User: The target is the EfeO-type cupredoxin-like domain-containing protein from Sulfitobacter sp. JL08.

Target sequence: MCLASIGRADEQVIIVMSNTFFPDISYVEVGDTIRFVNSTTQDQTIISADAAWSVGPLAAGQEAVMTVVQGISTEFRSAALVSMDGSFSFAPTPME

Starting antibody Fv, with heavy (HC) and light (LC) chains each numbered sequentially: VH: QVQLVQSGAEVKKPGSSVKVSCKASGYTFTDFDINWVRQAPGQGLEWMGRVIPQFGLTDYAEKFKKRVTITADKSTSTAYMELSSLRSEDTAVYYCARRIENGPAFLYWGQGTLVTVSS VL: EIVLTQSPDFQSVTPKEKVTITCSANSALNNMYWYQQKPDQSPKLWVHGTSTLASGVPSRFSGSGSGTDFTLTINSLEAEDAATYYCHHNRNFTHTFGGGTKVEIK

This is the structural model for those sequences.
Amino acid sequence: MCLASIGRADEQVIIVMSNTFFPDISYVEVGDTIRFVNSTTQDQTIISADAAWSVGPLAAGQEAVMTVVQGISTEFRSAALVSMDGSFSFAPTPME
Amino acid sequence: QVQLVQSGAEVKKPGSSVKVSCKASGYTFTDFDINWVRQAPGQGLEWMGRVIPQFGLTDYAEKFKKRVTITADKSTSTAYMELSSLRSEDTAVYYCARRIENGPAFLYWGQGTLVTVSS
Amino acid sequence: EIVLTQSPDFQSVTPKEKVTITCSANSALNNMYWYQQKPDQSPKLWVHGTSTLASGVPSRFSGSGSGTDFTLTINSLEAEDAATYYCHHNRNFTHTFGGGTKVEIK
Repeated sequence: MCLASIGRADEQVIIVMSNTFFPDISYVEVGDTIRFVNSTTQDQTIISADAAWSVGPLAAGQEAVMTVVQGISTEFRSAALVSMDGSFSFAPTPME
Repeated sequence: QVQLVQSGAEVKKPGSSVKVSCKASGYTFTDFDINWVRQAPGQGLEWMGRVIPQFGLTDYAEKFKKRVTITADKSTSTAYMELSSLRSEDTAVYYCARRIENGPAFLYWGQGTLVTVSS
Repeated sequence: EIVLTQSPDFQSVTPKEKVTITCSANSALNNMYWYQQKPDQSPKLWVHGTSTLASGVPSRFSGSGSGTDFTLTINSLEAEDAATYYCHHNRNFTHTFGGGTKVEIK
């Protein structure tokens, strides 16, 4: 019997690009996994606003995952490209 | 035991600079940022900035951005806050602080360093 | 930029009475953090994650709130609770404190 994953096992993919994260806002729930994919030619490390979590360093084309936990810092940026910001949102995905 | 031990009190003249140190122990220094918070006499807490020692990255409050430099020395596990062009309103106790493991709350605080700016 | 406005600035309260301290933000926040500070001491973490009491904090304290409005409550004031209380949040890679609320025993 397959166990259906509801909201907790969902994977959100974030592409690290040279000027932005794609998407720059990811809509998540506690228990989701976030997969960061480095599409740039430089090593990339992703750091949260409070510095409590980080992902990387990721070499060009490398990927890594993290899990969304209760109380996680929702803002992040690249250590190398500090003008580039991304975020998680727990609000429902926007419609219309 | 996480400890943050700061350098001693200083008396400075207007227009000069002060550099306060914060020696960290009891944890892996590069795993946490060090934040600087000041408090003028009878006033509230005011966040000045932070350094992320692993990357040498800094963030500053807009009010202090042009006068503050925060650095870290990984070899001595010590953070520094330097404030230039001192004015009398910079008279305050300066604290360093470290966050909890899983959030931005400041659990560990240095003992504070009184900086007095007087002519 | 986040602005945290604490209210009231000052309270003088009879022992055993309820104290309510508010912290209002200029935009919705996901959490709030609170500190207690007594004269000539470093601040102490008091509440984290909006409602989680720090180690050693008496159960007469509680934190609550969401969106733009957060509260710290002392349901029965004790003499040792006389202190200044600050709210705190991290946003846009920076930190902000509220202006503080001084609580005294009447």

All structures and effects on binding here come from computational prediction, not measurement.

What does LC N92->H do?

Advisor: LC N92, in CDR-L3, hydrogen-bonds through its backbone to target E75. The mutant is predicted to bind about as tightly as the start. Histidine keeps that bond and adds another to target E75, with no evident benefit here. The starting sequence remains the working design.

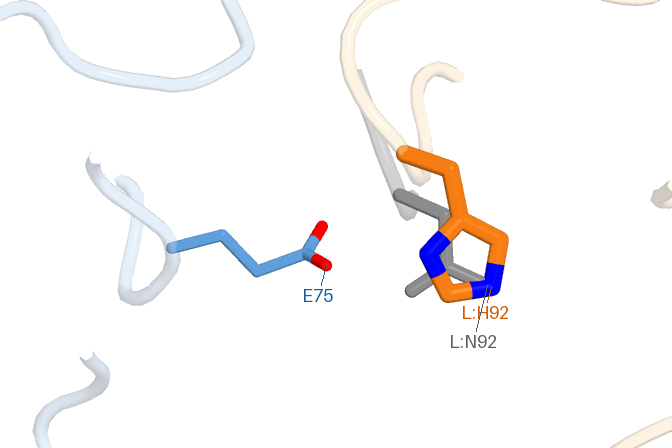
LC N92->H beside target E75, with the old side chain in gray, the new one in orange and target residues in blue. The close-ups each come from a single predicted structure, whose polar contacts are dashed; only those that persist from model to model count as bonds in the text.

User: What about HC D33->N, D59->A and G103->S together?

Advisor: HC D33 in CDR-H1 rests against target A51, HC D59 in CDR-H2 forms a salt bridge with target R77, and HC G103 in CDR-H3 grazes target D50 and A52. Predicted binding is far weaker, and the mutant cannot be placed reliably on the target. Losing the salt bridge is a plausible cause, though the other replacements may share the blame.

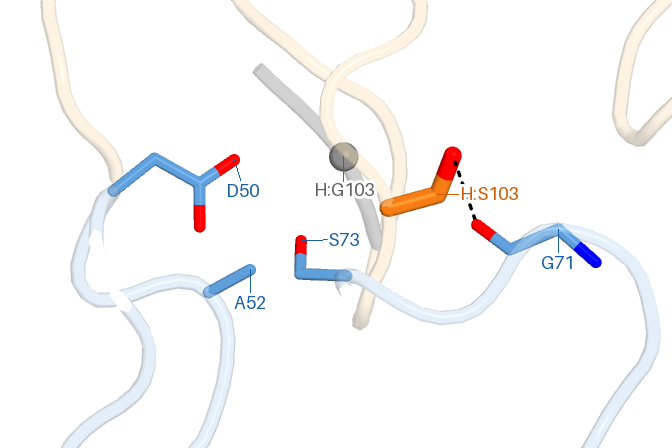
HC G103->S, with target D50, A52, G71 and S73.

User: And HC D59->Y with LC N92->Y and F93->T?

Advisor: HC D59 pairs with target R77, and LC N92 bonds to target E75. LC F93, also in CDR-L3, lies across target S48, A49, E75, F76, R77 and D85. This mutant is predicted to bind much more weakly. Its position on the target is uncertain, but giving up both a charge pair and a broad aromatic contact is probably costly.

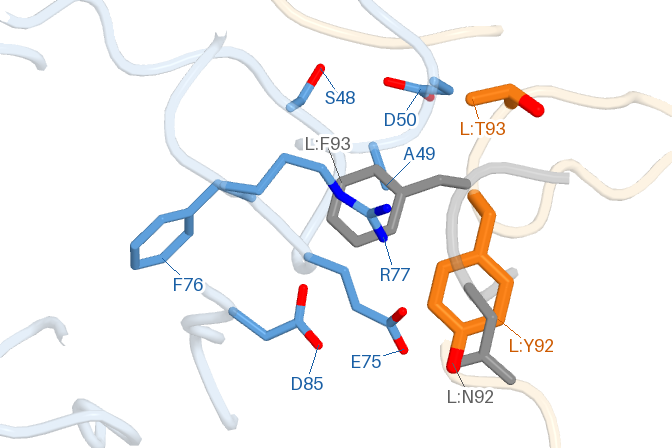
LC F93->T and N92->Y, with target residues including A49, E75, F76 and R77.

User: How do HC F55->Q, HC P104->E and LC F93->G fare?

Advisor: HC F55 in CDR-H2 covers target strand residues T45 and I47, HC P104 in CDR-H3 meets target D50, and LC F93 spans the patch around target F76. Much weaker binding is predicted, with no dependable bound arrangement. Removing both rings likely sacrifices buried surface, and the glutamate could repel target D50.

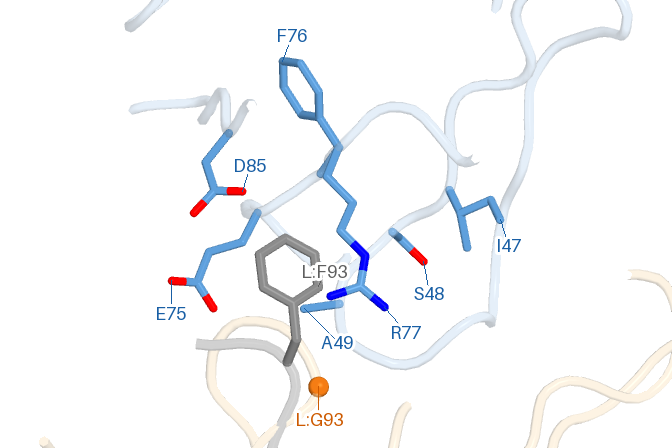
LC F93->G laid onto the working design's pose, with target residues including A49, F76, R77 and D85.

User: What happens with HC A105->G plus LC N90->L and R91->L?

Advisor: HC A105 in CDR-H3 has no lasting contact with the target. In CDR-L3, LC N90 sits against target A49 and D50 and hydrogen-bonds to the latter's backbone, while LC R91 only brushes target E75. The mutant is predicted to bind more tightly and becomes the working design.

LC L90 stays against target A49 and D50 without the hydrogen bond, the other two positions remain peripheral, and HC F55 now reaches target S54. A nonpolar side chain may suit the surface around target A49, but no single replacement can take the credit.

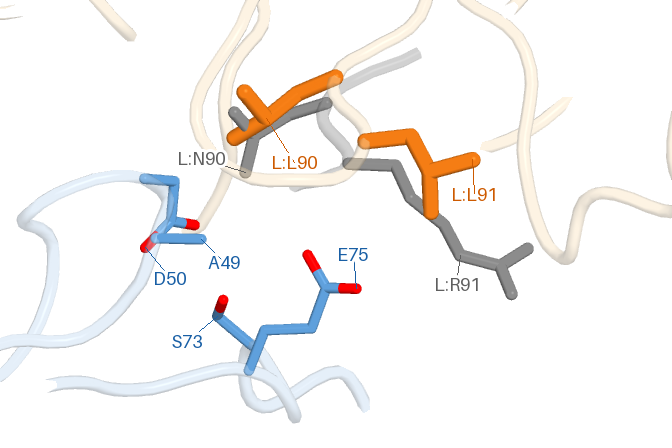
LC N90->L and R91->L, with target A49, D50, S73 and E75.

User: What does LC N92->H do on this background?

Advisor: LC N92 still has its backbone bond to target E75. This time the prediction is tighter binding, so the histidine joins the working design. It again adds a hydrogen bond to target E75, while HC F55 slips off target S54. Histidine makes the same bonds as before, so they do not explain the difference. Perhaps the neighboring leucines help the loop present it better.

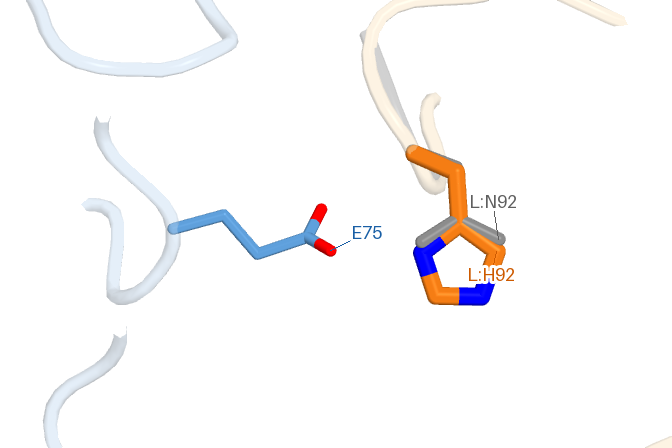
LC N92->H, shown with target E75.

User: What about HC F55->A and R99->V?

Advisor: HC F55 touches target T45, I47 and A79. HC R99, in CDR-H3, hydrogen-bonds to the backbone of target D50 and A51 and leans on A52. Predicted binding is essentially unchanged, and neither replacement is kept.

HC A55 retains only target A79, and HC V99 nestles against target D50 and A52 without hydrogen bonds. HC D33 and R50 gain contact with target D50, and HC L57 shifts from target A79 to R77. LC L90 loses target A49, and LC H92 loses its extra bond. The new packing may offset the losses.

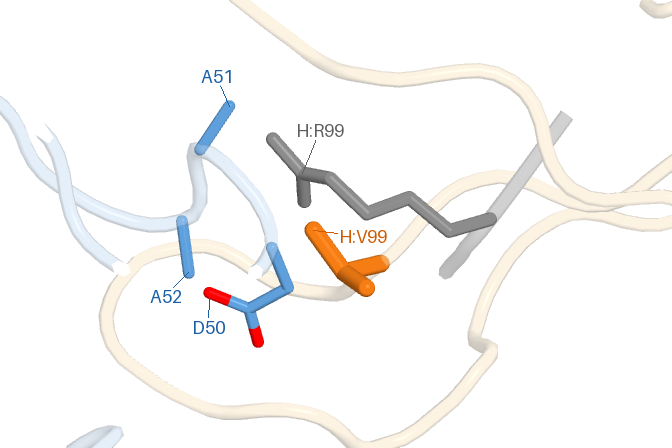
HC R99->V, with target D50, A51 and A52.

User: And HC Q54->D with LC L91->R and H92->R?

Advisor: HC Q54 in CDR-H2 makes no consistent contact, LC L91 skims target E75, and LC H92 bonds to that glutamate through backbone and side chain. The mutant is predicted to bind more weakly. LC R92 keeps the backbone bond and trades the other for a salt bridge with target D85, while the remaining replacements gain nothing. The cost of desolvating a charge may cancel the new pairing, though the cause is not isolated.

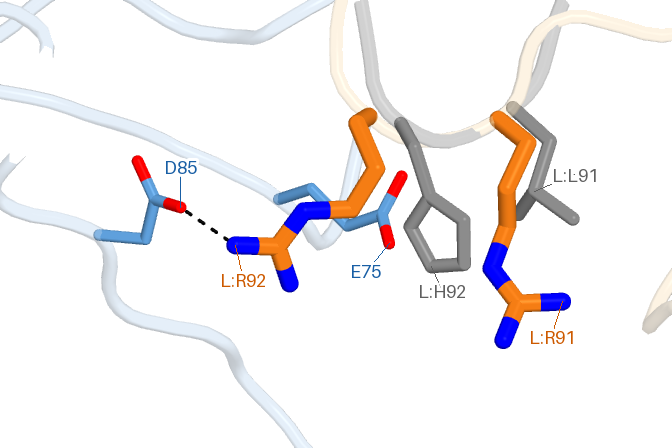
LC H92->R and L91->R, with target E75 and D85.

User: How about HC F55->Y, HC R99->W and LC L91->K?

Advisor: HC F55 contacts target T45, I47 and A79, HC R99 holds the target loop from D50 to A52, and LC L91 lies at the edge of target E75. Binding is expected to be far weaker. HC Y55 loses target A79, and LC K91 remains marginal. HC W99 lies along the loop and bonds to the backbone of target D50, but no longer to A51. The bulky indole may fit poorly there, although either companion replacement could contribute.

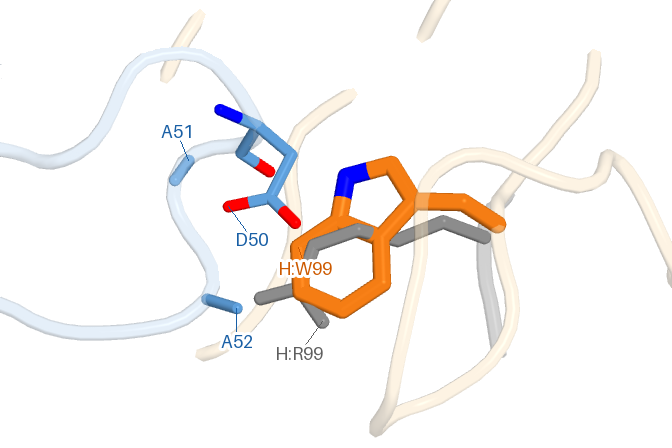
HC R99->W, with target D50, A51 and A52.

User: What comes of HC F32->R with LC L90->F and H92->N?

Advisor: HC F32 in CDR-H1 has no stable target contact, LC L90 sits on target A49 and D50, and LC H92 bonds to target E75. This combination is predicted to bind much more weakly, and no trustworthy complex emerges. It undoes the helpful histidine, and phenylalanine may be too large for the leucine's space.

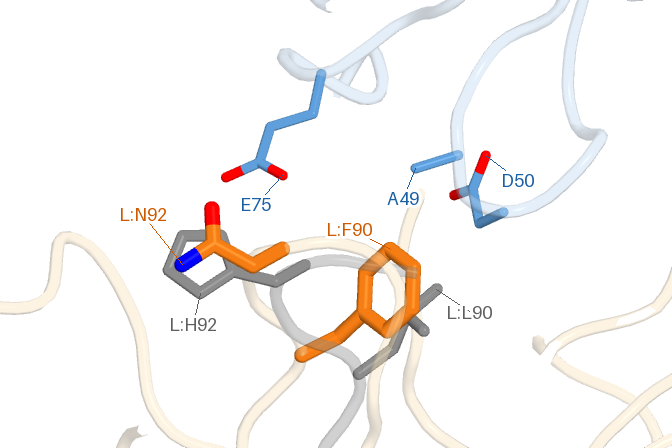
LC L90->F and H92->N, with target A49, D50 and E75.

User: What about HC T58->I and LC F93->W?

Advisor: HC T58 in CDR-H2 does not steadily touch the target, whereas LC F93 covers target A49, E75, F76, R77 and D85. Tighter binding is predicted, and both replacements enter the working design.

LC W93 covers the same patch except for target E75. HC I58 still makes no regular contact, but HC I52 now meets target I47. The larger ring may fill the patch better, or the isoleucine may adjust CDR-H2; this mutant cannot separate the two.

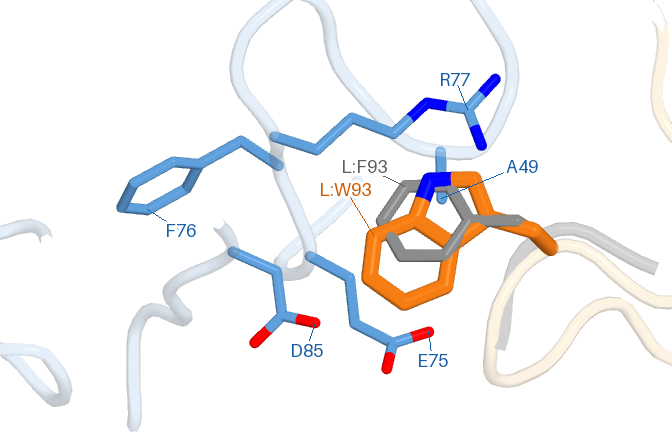
LC F93->W, with target A49, E75, F76, R77 and D85.

User: What does HC R99->Q do alone?

Advisor: HC R99 bonds to the backbone of target D50 and A51 and rests on A52. With glutamine, the antibody is predicted to bind far more weakly. Only the bond to target D50 survives. HC I52 also loses target I47 and A51, and HC L57 moves from target A79 to V82. Glutamine seems to supply neither arginine's reach nor the compensating packing seen in the valine mutant.

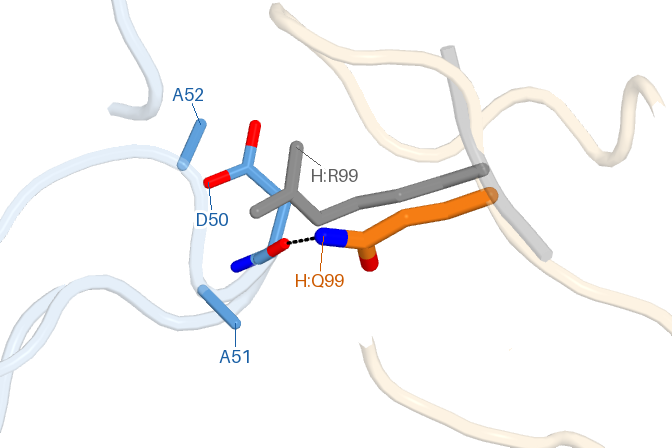
HC R99->Q, with target D50, A51 and A52.

User: And HC D59->E?

Advisor: HC D59 makes the salt bridge to target R77. The longer acid gives weaker predicted binding. The bridge persists, and HC R50 is no longer close to the like charge of target R77, so the contacts do not account for the loss. Aspartate may simply hold the pair in a better geometry.

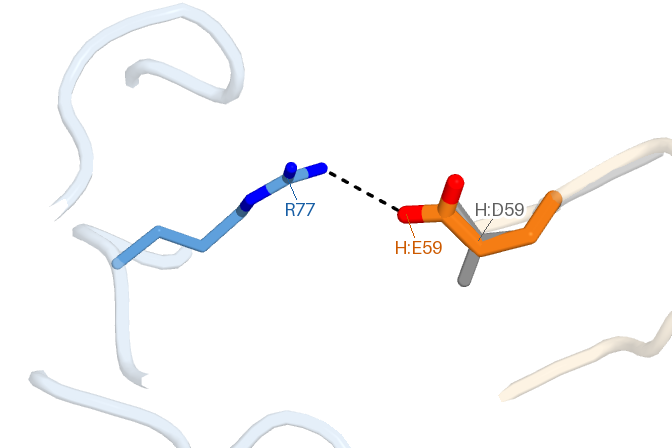
HC D59->E, with target R77.

User: How do HC R99->H, LC L91->K and LC H92->K fare?

Advisor: HC R99 engages target D50, A51 and A52, LC L91 hardly reaches target E75, and LC H92 hydrogen-bonds to it. The mutant is predicted to bind much more weakly. LC K91 forms a salt bridge with target E75, and LC K92 forms one with target D85 while keeping only the backbone bond to E75. HC H99 loses the bond to target A51. The new charge pairs apparently cannot make up for what arginine and histidine provide.

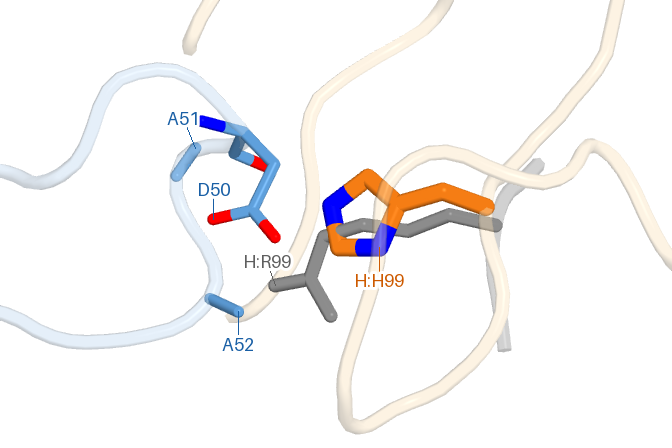
HC R99->H, with target D50, A51 and A52.

User: What about HC D59->F and P104->K?

Advisor: HC D59 pairs with target R77, and HC P104 lies against target D50. Predicted binding weakens sharply, leaving the mode of binding unresolved. Phenylalanine cannot form the salt bridge, and losing proline may loosen CDR-H3, even though lysine could in principle pair with target D50.

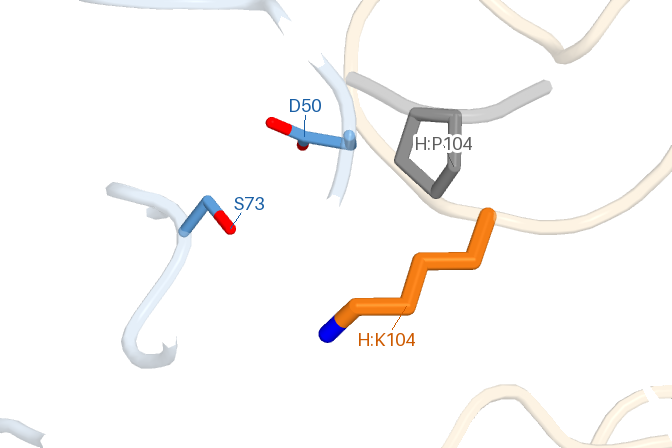
HC P104->K, with target D50 and S73.

User: What does HC D33->W do?

Advisor: In the working design, HC D33 makes only glancing contact with target D50 and A51. Far weaker binding is predicted, without a convincing placement on the target. There may be no room for tryptophan beside that loop, or the aspartate may help organize the antibody's own side chains.

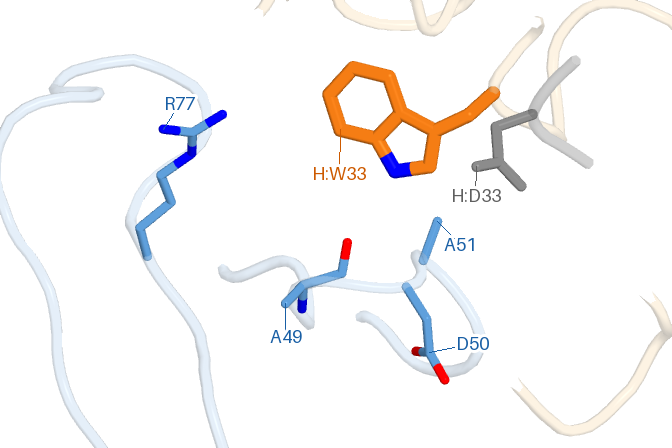
HC D33->W, with target A49, D50, A51 and R77.

User: And LC H92->R, W93->F and T94->I?

Advisor: LC H92 bonds to target E75, LC W93 covers target A49, F76, R77 and D85, and their CDR-L3 neighbor T94 has no persistent contact. This mutant is predicted to bind more weakly. LC R92 keeps only the backbone bond, LC F93 misses target D85, and LC I94 adds nothing. HC I52 also loses target I47, and HC F55 loses target A79. These small losses probably add up.

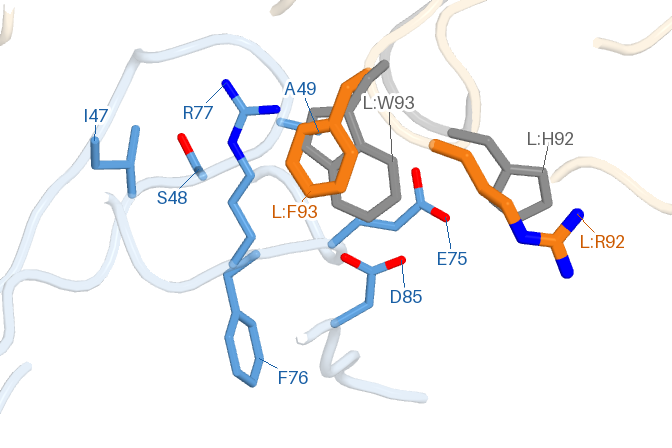
LC W93->F and H92->R, with target residues including A49, E75, F76, R77 and D85.

User: Which design is best overall, and what does this target want from a binder?

Advisor: The best is the working design carrying HC T58->I and A105->G with LC N90->L, R91->L, N92->H and F93->W. It is predicted to bind far more tightly than the start, with moderate confidence in the modelled interface.

Its sequence: VH: QVQLVQSGAEVKKPGSSVKVSCKASGYTFTDFDINWVRQAPGQGLEWMGRVIPQFGLIDYAEKFKKRVTITADKSTSTAYMELSSLRSEDTAVYYCARRIENGPGFLYWGQGTLVTVSS VL: EIVLTQSPDFQSVTPKEKVTITCSANSALNNMYWYQQKPDQSPKLWVHGTSTLASGVPSRFSGSGSGTDFTLTINSLEAEDAATYYCHHLLHWTHTFGGGTKVEIK

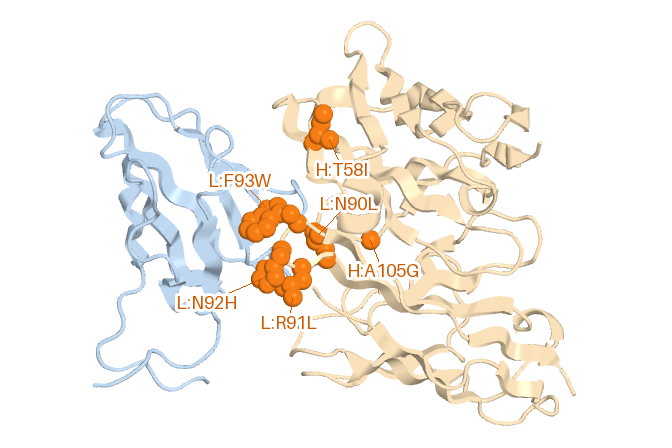
The whole final complex, with the target in pale blue, the binder in pale orange and side chains that differ from the start as orange spheres.

In CDR-L3, the predictions favor leucine at LC 90 against target A49 and D50, histidine at LC 92 bonding to target E75, and a large aromatic at LC 93 over target A49, F76, R77 and D85. Only the histidine's benefit is isolated, and it depends on the background.

On the heavy chain, they favor aspartate at HC 59 opposite target R77, ahead even of glutamate, and arginine at HC 99 bonding to the backbone of target D50 and A51. Valine there is tolerated alongside alanine at HC 55, but brings no gain. HC I52, F55 and L57 supply nonpolar contact around target I47 and A79, HC R50 bonds to the backbone of target A49, and HC P104 rests on target D50.

The predictions argue against tryptophan at HC 33 and glutamine at HC 99. They also disfavor combinations that remove the acid at HC 59, the proline at HC 104 or the ring at LC 93, or that put a ring at HC 99. Although target E75 and D85 are acidic, every mutant introducing lysine or arginine at LC 91 or 92, always among other replacements, is predicted to bind more weakly, even when new salt bridges form.